Student: The target is a GIY-YIG domain-containing protein from Oceanospirillales.

Target sequence: MRAVPRLPISTVPKKRPRPFRRPTTCCANTAVVSADSSSVWWLYLIATNTGSLYCGISTDVQRRFSEHSHDPKKGARSLRGRGPLTLKFSAQAGSHSAALKAEYAVKRLTRAQKLSLIQGDTALMQRVGLSPE

Starting nanobody: QVQLVETGGGLVQPGGSLRLSCTASGFNSRYYNMTWYRQAPGKQRELVAVIFGGGGSTNYTDSVRGRFTISRDNTKNMVYLQMNSLKPEDTAVYYCNVAAGDSWGQGTQVTVSS

Computed backbone of the complex, before any changes:
Amino acid sequence: MRAVPRLPISTVPKKRPRPFRRPTTCCANTAVVSADSSSVWWLYLIATNTGSLYCGISTDVQRRFSEHSHDPKKGARSLRGRGPLTLKFSAQAGSHSAALKAEYAVKRLTRAQKLSLIQGDTALMQRVGLSPE
Amino acid sequence: QVQLVETGGGLVQPGGSLRLSCTASGFNSRYYNMTWYRQAPGKQRELVAVIFGGGGSTNYTDSVRGRFTISRDNTKNMVYLQMNSLKPEDTAVYYCNVAAGDSWGQGTQVTVSS
Repeated sequence: MRAVPRLPISTVPKKRPRPFRRPTTCCANTAVVSADSSSVWWLYLIATNTGSLYCGISTDVQRRFSEHSHDPKKGARSLRGRGPLTLKFSAQAGSHSAALKAEYAVKRLTRAQKLSLIQGDTALMQRVGLSPE
Repeated sequence: QVQLVETGGGLVQPGGSLRLSCTASGFNSRYYNMTWYRQAPGKQRELVAVIFGGGGSTNYTDSVRGRFTISRDNTKNMVYLQMNSLKPEDTAVYYCNVAAGDSWGQGTQVTVSS
């Protein structure tokens, strides 16, 4: 219960984590700590200049947020021109498979529920497969 | 390389206050959940408080809710734990960590005693 997973460090081998028709994690290839091959995936929510919420997953949230904010080739096309972007939420999902399940679940939430995640609703985090810690 | 250094512990009487500091280096802590844990002698390490990446929402274990406040200074890459109304049961070594991290620092000792 109190296991503390390792912090991902940006040295993960690159990869597209799933079939290439979805750009959601196409650039997610970095773990913050690469000495062991364990990568921990995070789910994040980004607000656009109008307050719309974008959901994504990554092993390196800082790099991915920078790509969305500054790199029109690597950032999500749906975020293009919608800056300034704000990171509103980030939580650990675990394995790549767990992160994909969490992403699917979070994308199906209403806006009010996504705002509840942003406000720290730990029961909802657990229901969608995110670590409340 | 990721490093986390805890400071601010000490000896305090029941009802007193302490502020713990966690200096993070090697990563930008604002993107990740940062946690305080504590470990009393002979007990397992337990979660105390978390501050979530991004917007900085917080949560606490029940025994400290209302007495402890976790916060973050993104400009200094530091995380704090303000501990008020301290009780002898709060006596422990306190550690900060990043949620996915497997590296533990030395921690900082908090002793609450008459």

Every structure and binding effect discussed here is predicted by computation, not measured. What does G55L do in the first round?

Tutor: Computed binding goes up with G55L. In the binder's CDR2 loop, G55 makes a backbone-to-backbone hydrogen bond with target K88. Leucine keeps that bond and adds a side chain that rests against target I118. This hydrophobic contact probably explains the gain, which comes even though binder A99 loses touch with target W42. The variant becomes the template, meaning the best design so far, on which the next substitution is made.

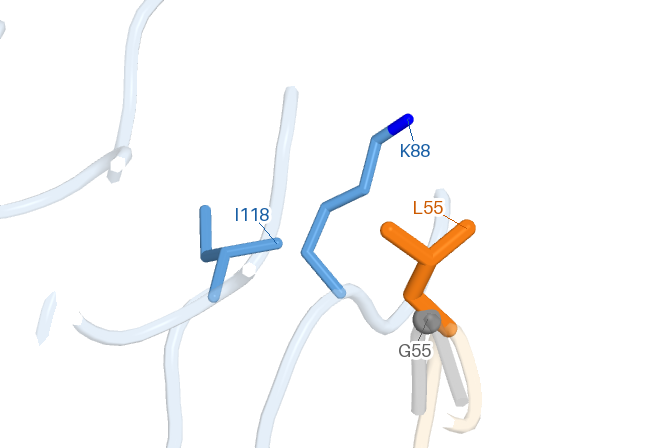
G55L beside target K88 and I118, with the old side chain gray, the new one orange and target residues blue. These views use one predicted model apiece and draw its polar contacts as dashes; the text follows the consensus of the predictions, so the two can differ.

Student: What about Y31W, in CDR1?

Tutor: Y31W makes the design far less likely to bind, by the model. Binder Y31 nestles among target V61, Q62, F65 and L87, while its backbone hydrogen-bonds to target S90. With tryptophan, no reliable bound arrangement emerges. The double ring may be too bulky for that site, and the template keeps tyrosine.

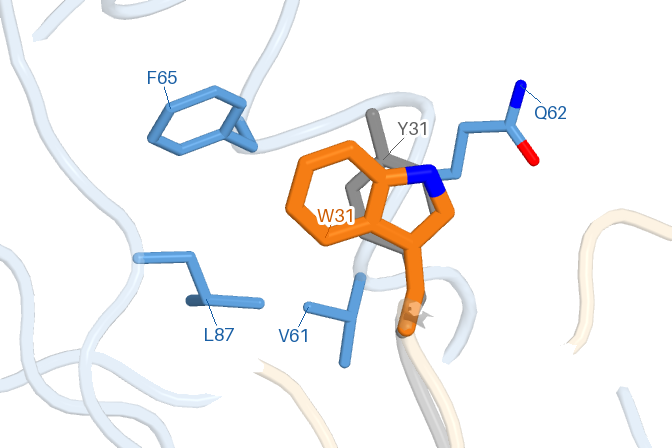
Y31W overlaid on the template's pose, with target V61, Q62, F65 and L87.

Student: And Y32F, next door?

Tutor: The modelled interaction gets much weaker with Y32F. Binder Y32 lies against target W42 and V61, whereas the phenylalanine variant cannot be placed with confidence. Only a hydroxyl is removed, which suggests that it matters. Y32 does hydrogen-bond to the target's V61 backbone in the starting design, but that bond isn't evident in this template, so the explanation is tentative.

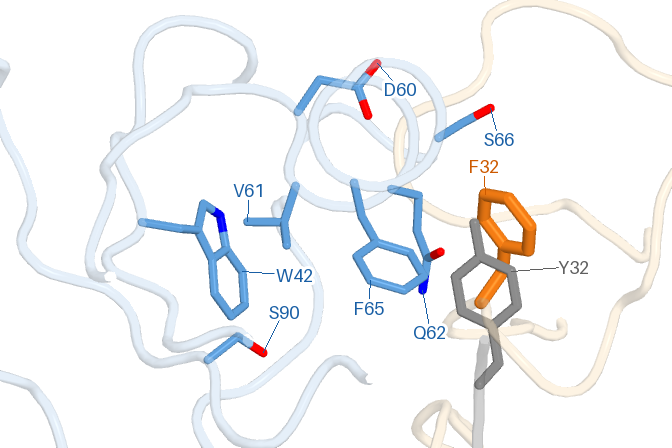
Y32F with target W42, D60, V61, Q62, F65, S66 and S90.

Student: How does F52H fare?

Tutor: Its predicted effect is strongly negative. F52, in the binder's CDR2, leans on target M125 and P132, both nonpolar. Histidine offers a smaller, more polar ring, which likely suits that patch poorly, and the model finds no convincing way to dock the variant.

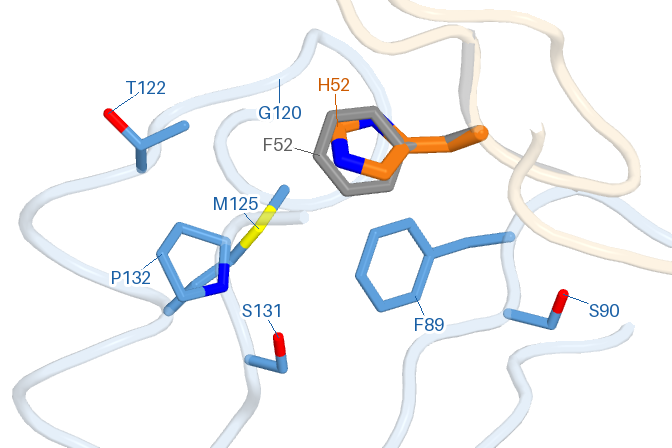
F52H overlaid on the template's pose, with target residues including F89, M125 and P132.

Student: What happens with V50R?

Tutor: V50R is predicted to destabilize the complex. Binder V50, also in CDR2, sits against target E133. Arginine could in principle form a salt bridge with that glutamate, but it only grazes E133 and target S131. The binder shifts: its F52 trades target P132 for F89 and A91, and its N33 loses both packing and a hydrogen bond with E133. The new contacts apparently fail to cover the losses, so valine stays.

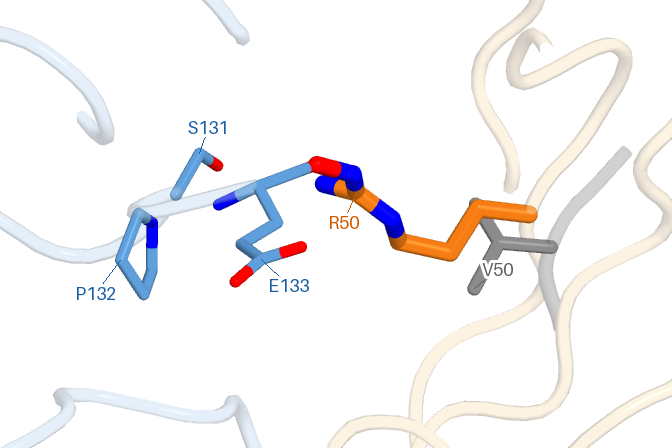
V50R near target S131, P132 and E133.

Student: What does the round with Y31V show?

Tutor: Computed binding drops sharply with Y31V, and the variant has no trustworthy position on the target. Valine is hydrophobic, but probably too short to span target V61, Q62, F65 and L87 as the tyrosine ring does.

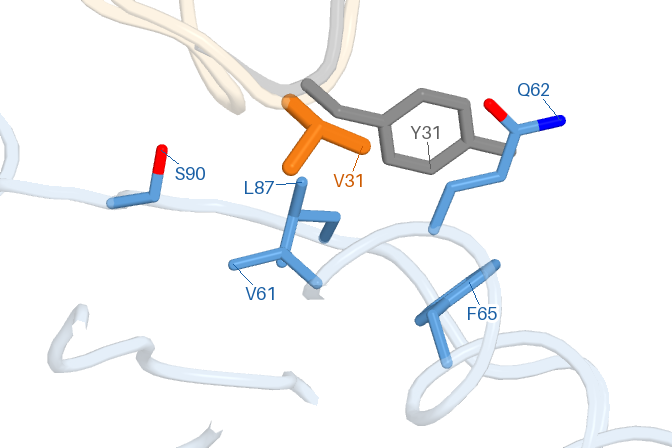
Y31V overlaid on the template's pose, with target V61, Q62, F65, L87 and S90.

Student: And G54N?

Tutor: By the model, the G54N variant is much less likely to bind. G54, in the binder's CDR2, only brushes target L87, K88 and F89, yet asparagine leaves the complex without a dependable structure. Such light contacts don't explain the result. The loop may need a backbone shape that glycine adopts easily, or there may be no room for a side chain.

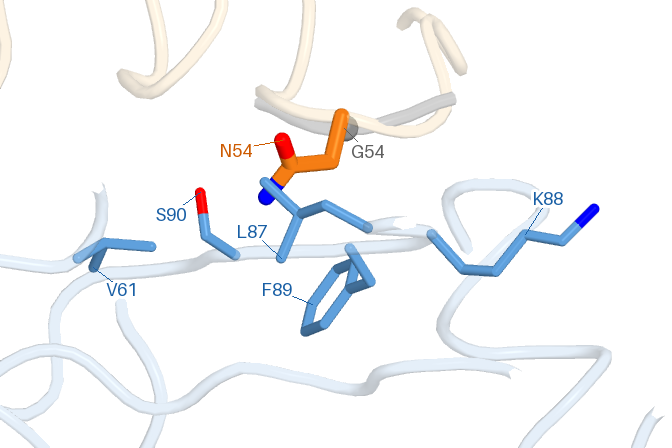
G54N overlaid on the template's pose, with target V61 and L87 through S90.

Student: Back at binder position 55, what does L55W do?

Tutor: L55W greatly weakens the modelled interaction. Tryptophan retains the backbone bond to target K88 and the contact with target I118, and even adds packing against K88. However, the binder moves, perhaps to accommodate the large ring at the expense of the overall fit. The contacts alone don't account for so large a loss.

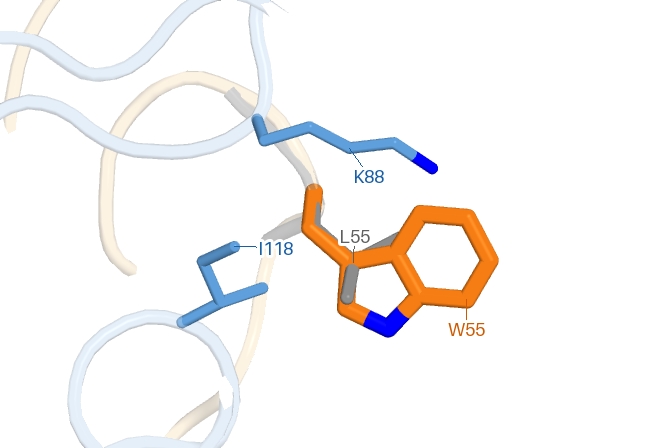
L55W with target K88 and I118, the template binder overlaid on the new pose.

Student: How about G54D?

Tutor: The predicted effect of G54D is large and negative. Glycine's glancing contact with target L87, K88 and F89 gives way to a complex the model cannot settle on. Since neutral asparagine also fares badly, losing glycine's small size or flexibility is a likelier cause than the charge alone.

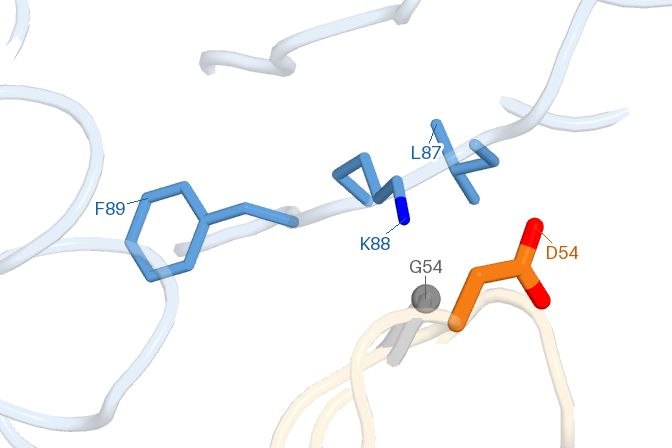
G54D overlaid on the template's pose, with target L87, K88 and F89.

Student: What comes of S57G, further along CDR2?

Tutor: S57G is predicted to stabilize the complex. Binder S57 hydrogen-bonds to the backbone of target I118 and G120 and touches target Q119. Glycine instead makes one backbone-to-backbone bond with I118, and the binder repositions. Its F52 gains target F89 and A91, its N33 leaves target E133 to bond with the backbone of target Q92, and its Y37 loses a bond to E133. Removing the side chain may let the loop seat better. The template now carries G55L+S57G.

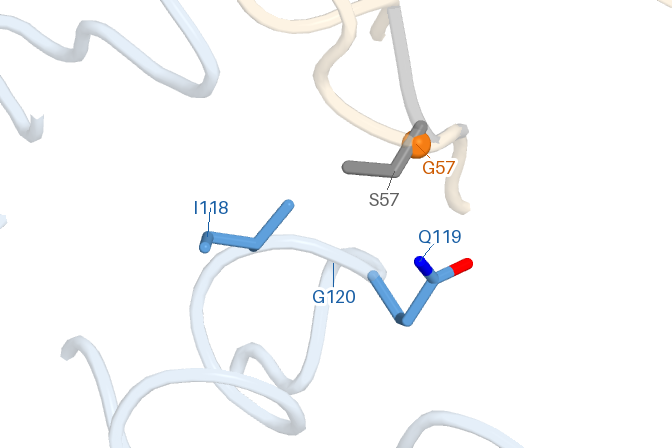
S57G with target I118, Q119 and G120, the earlier binder overlaid on the new pose.

Student: What does N33F do to that template?

Tutor: It sends computed binding far down. N33, in the binder's CDR1, contacts target W42 and A91 and hydrogen-bonds to the target's Q92 backbone. A phenyl ring cannot make that bond and needs more space, either of which could explain why no credible docking remains.

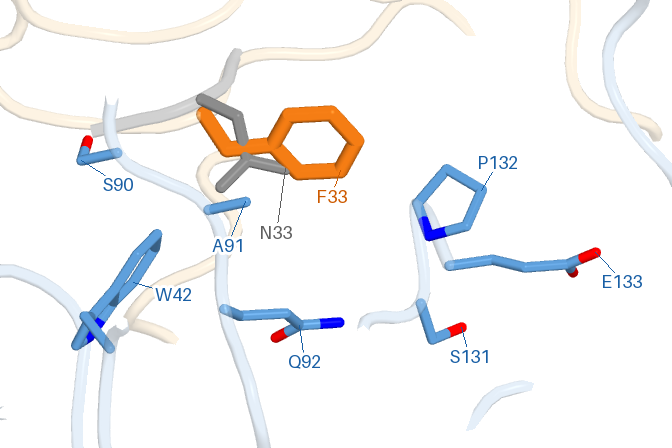
N33F overlaid on the template's pose, with target residues including W42, A91, Q92 and E133.

Student: And G101Q, in CDR3?

Tutor: With G101Q the design is more likely to bind, by the model. Neither glycine nor glutamine holds a lasting contact with the target, so direct contacts don't explain the gain. The binder's placement changes, which could reflect an indirect effect on the shape of CDR3. The template becomes G55L+S57G+G101Q.

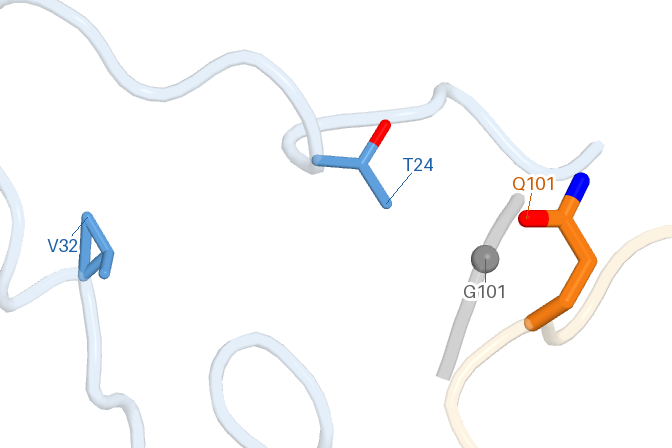
G101Q with target T24 and V32.

Student: How does F52N turn out?

Tutor: F52N is predicted to destabilize the complex severely. Binder F52 now fits against target F89, A91, G120 and M125, and with asparagine the binding geometry becomes uncertain. As with histidine, a smaller, polar side chain seems a poor replacement on this largely hydrophobic surface.

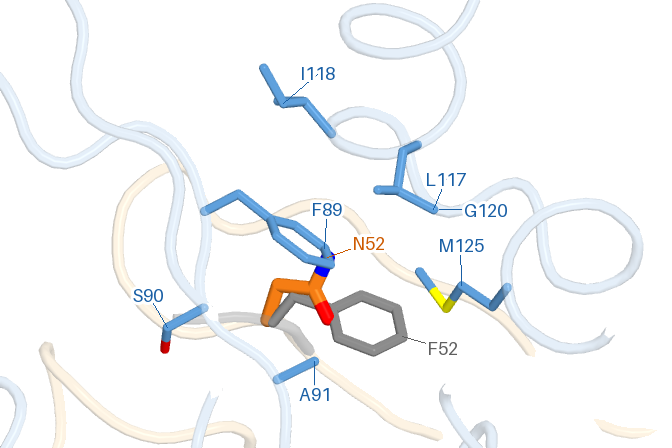
F52N overlaid on the template's pose, with target residues including F89, A91, G120 and M125.

Student: What about L55I?

Tutor: The modelled interaction gets weaker with L55I. In this template, binder L55 lies against target T86 and K88 and makes backbone bonds with target L87 and K88. Isoleucine keeps the K88 interactions and reaches target I118, but gives up T86 and L87. As the binder shifts, its G56 loses a backbone bond to K88, its F52 swaps target A91 for T122, and its N33 bonds to target E133 instead of Q92. Branching next to the backbone may disturb the loop's pairing with the target strand, and leucine stays.

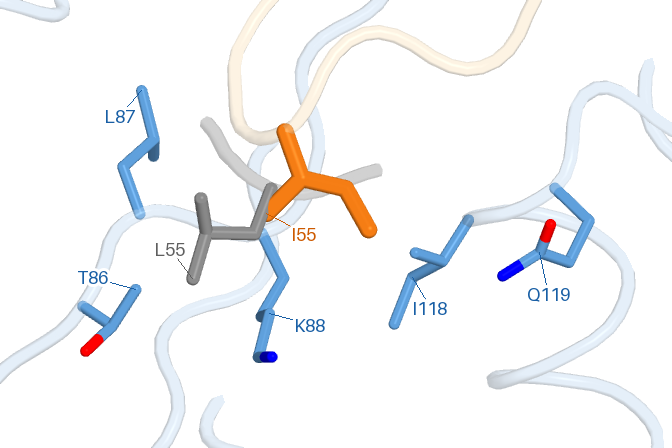
L55I with target T86, L87, K88, I118 and Q119.

Student: What is the result for Y31L?

Tutor: Computed binding falls steeply with Y31L. Tyrosine's fit against target V61, Q62, F65 and L87 is replaced by no well-defined complex. Leucine reaches further than valine but still lacks a flat ring and a hydroxyl, so hydrophobicity alone appears insufficient.

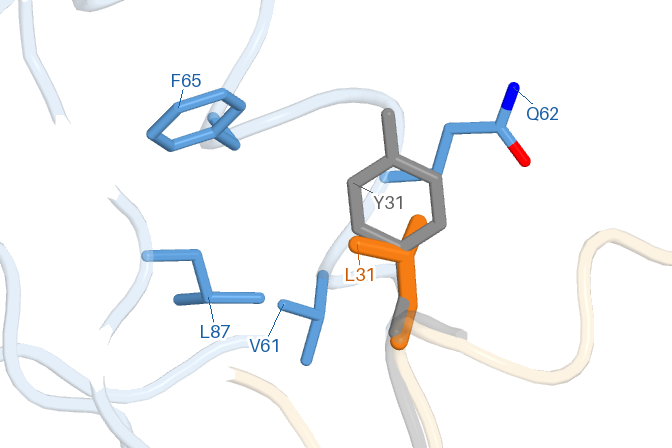
Y31L overlaid on the template's pose, with target V61, Q62, F65 and L87.

Student: And the round with A99Q?

Tutor: A99Q has a strongly negative predicted effect. A99, in the binder's CDR3, touches target Q92, and glutamine reaches target W42 as well. But the binder moves: its N33 exchanges the Q92 bond for contacts with target W42 and E133, its F52 loses target A91, and its L55 loses target T86. The longer side chain may push the binder out of a better arrangement.

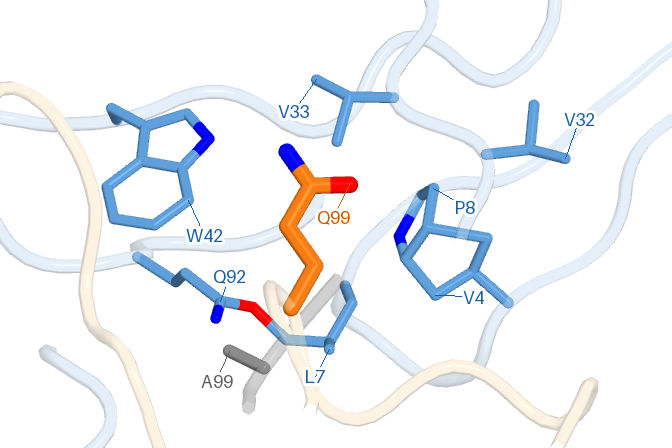
A99Q with target residues including W42 and Q92.

Student: What does Y31H do?

Tutor: Y31H leaves the design far less likely to bind, by the model, and with no secure placement. Histidine is aromatic, but smaller and more polar than tyrosine, and probably covers target V61, Q62, F65 and L87 less well. Together with tryptophan, valine and leucine, it suggests a site closely matched to tyrosine's size and shape.

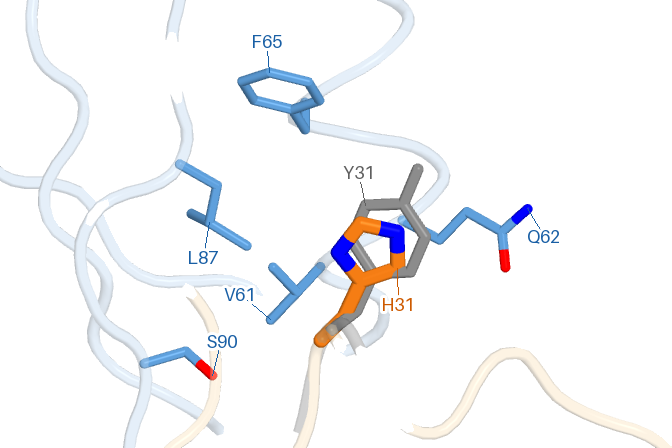
Y31H overlaid on the template's pose, with target V61, Q62, F65, L87 and S90.

Student: Which design comes out best overall?

Tutor: The one with G55L+S57G+G101Q. Its predicted binding is far better than the starting nanobody's, and its interface is modelled with confidence.

Final sequence: QVQLVETGGGLVQPGGSLRLSCTASGFNSRYYNMTWYRQAPGKQRELVAVIFGGLGGTNYTDSVRGRFTISRDNTKNMVYLQMNSLKPEDTAVYYCNVAAQDSWGQGTQVTVSS

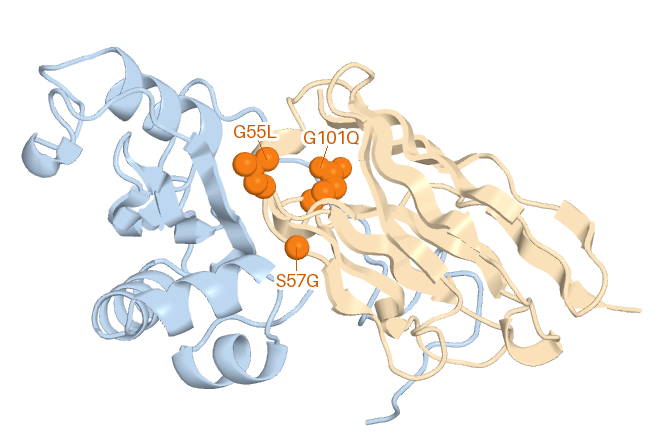
The final complex, with the target pale blue, the binder pale orange and the side chains changed by G55L+S57G+G101Q as orange spheres.

Student: So what does this target want from a binder?

Tutor: The predictions favor three aromatic anchors on the binder: Y31 against target V61, Q62, F65 and L87; Y32 against target W42 and V61, with a hydrogen bond to the V61 backbone; and F52 on the hydrophobic patch around target F89, A91 and M125.

They also favor a CDR2 that binds through its backbone. Binder G53, L55 and G56 pair with the target strand from L87 to S90, and binder G57 bonds to target I118. Among the residues tried, glycine is preferred at binder positions 54 and 57, and leucine at 55. Near target Q92, the model prefers the binder's compact, hydrogen-bonding N33 and small A99. Glutamine at binder position 101 helps for reasons the contacts leave open.

The predictions argue against replacing the aromatic anchors, even with similar rings, and against arginine at binder position 50, asparagine or aspartate at 54, isoleucine or tryptophan at 55, and extra bulk at 33 or 99. An added contact seems to help only when the rest of the interface still fits well.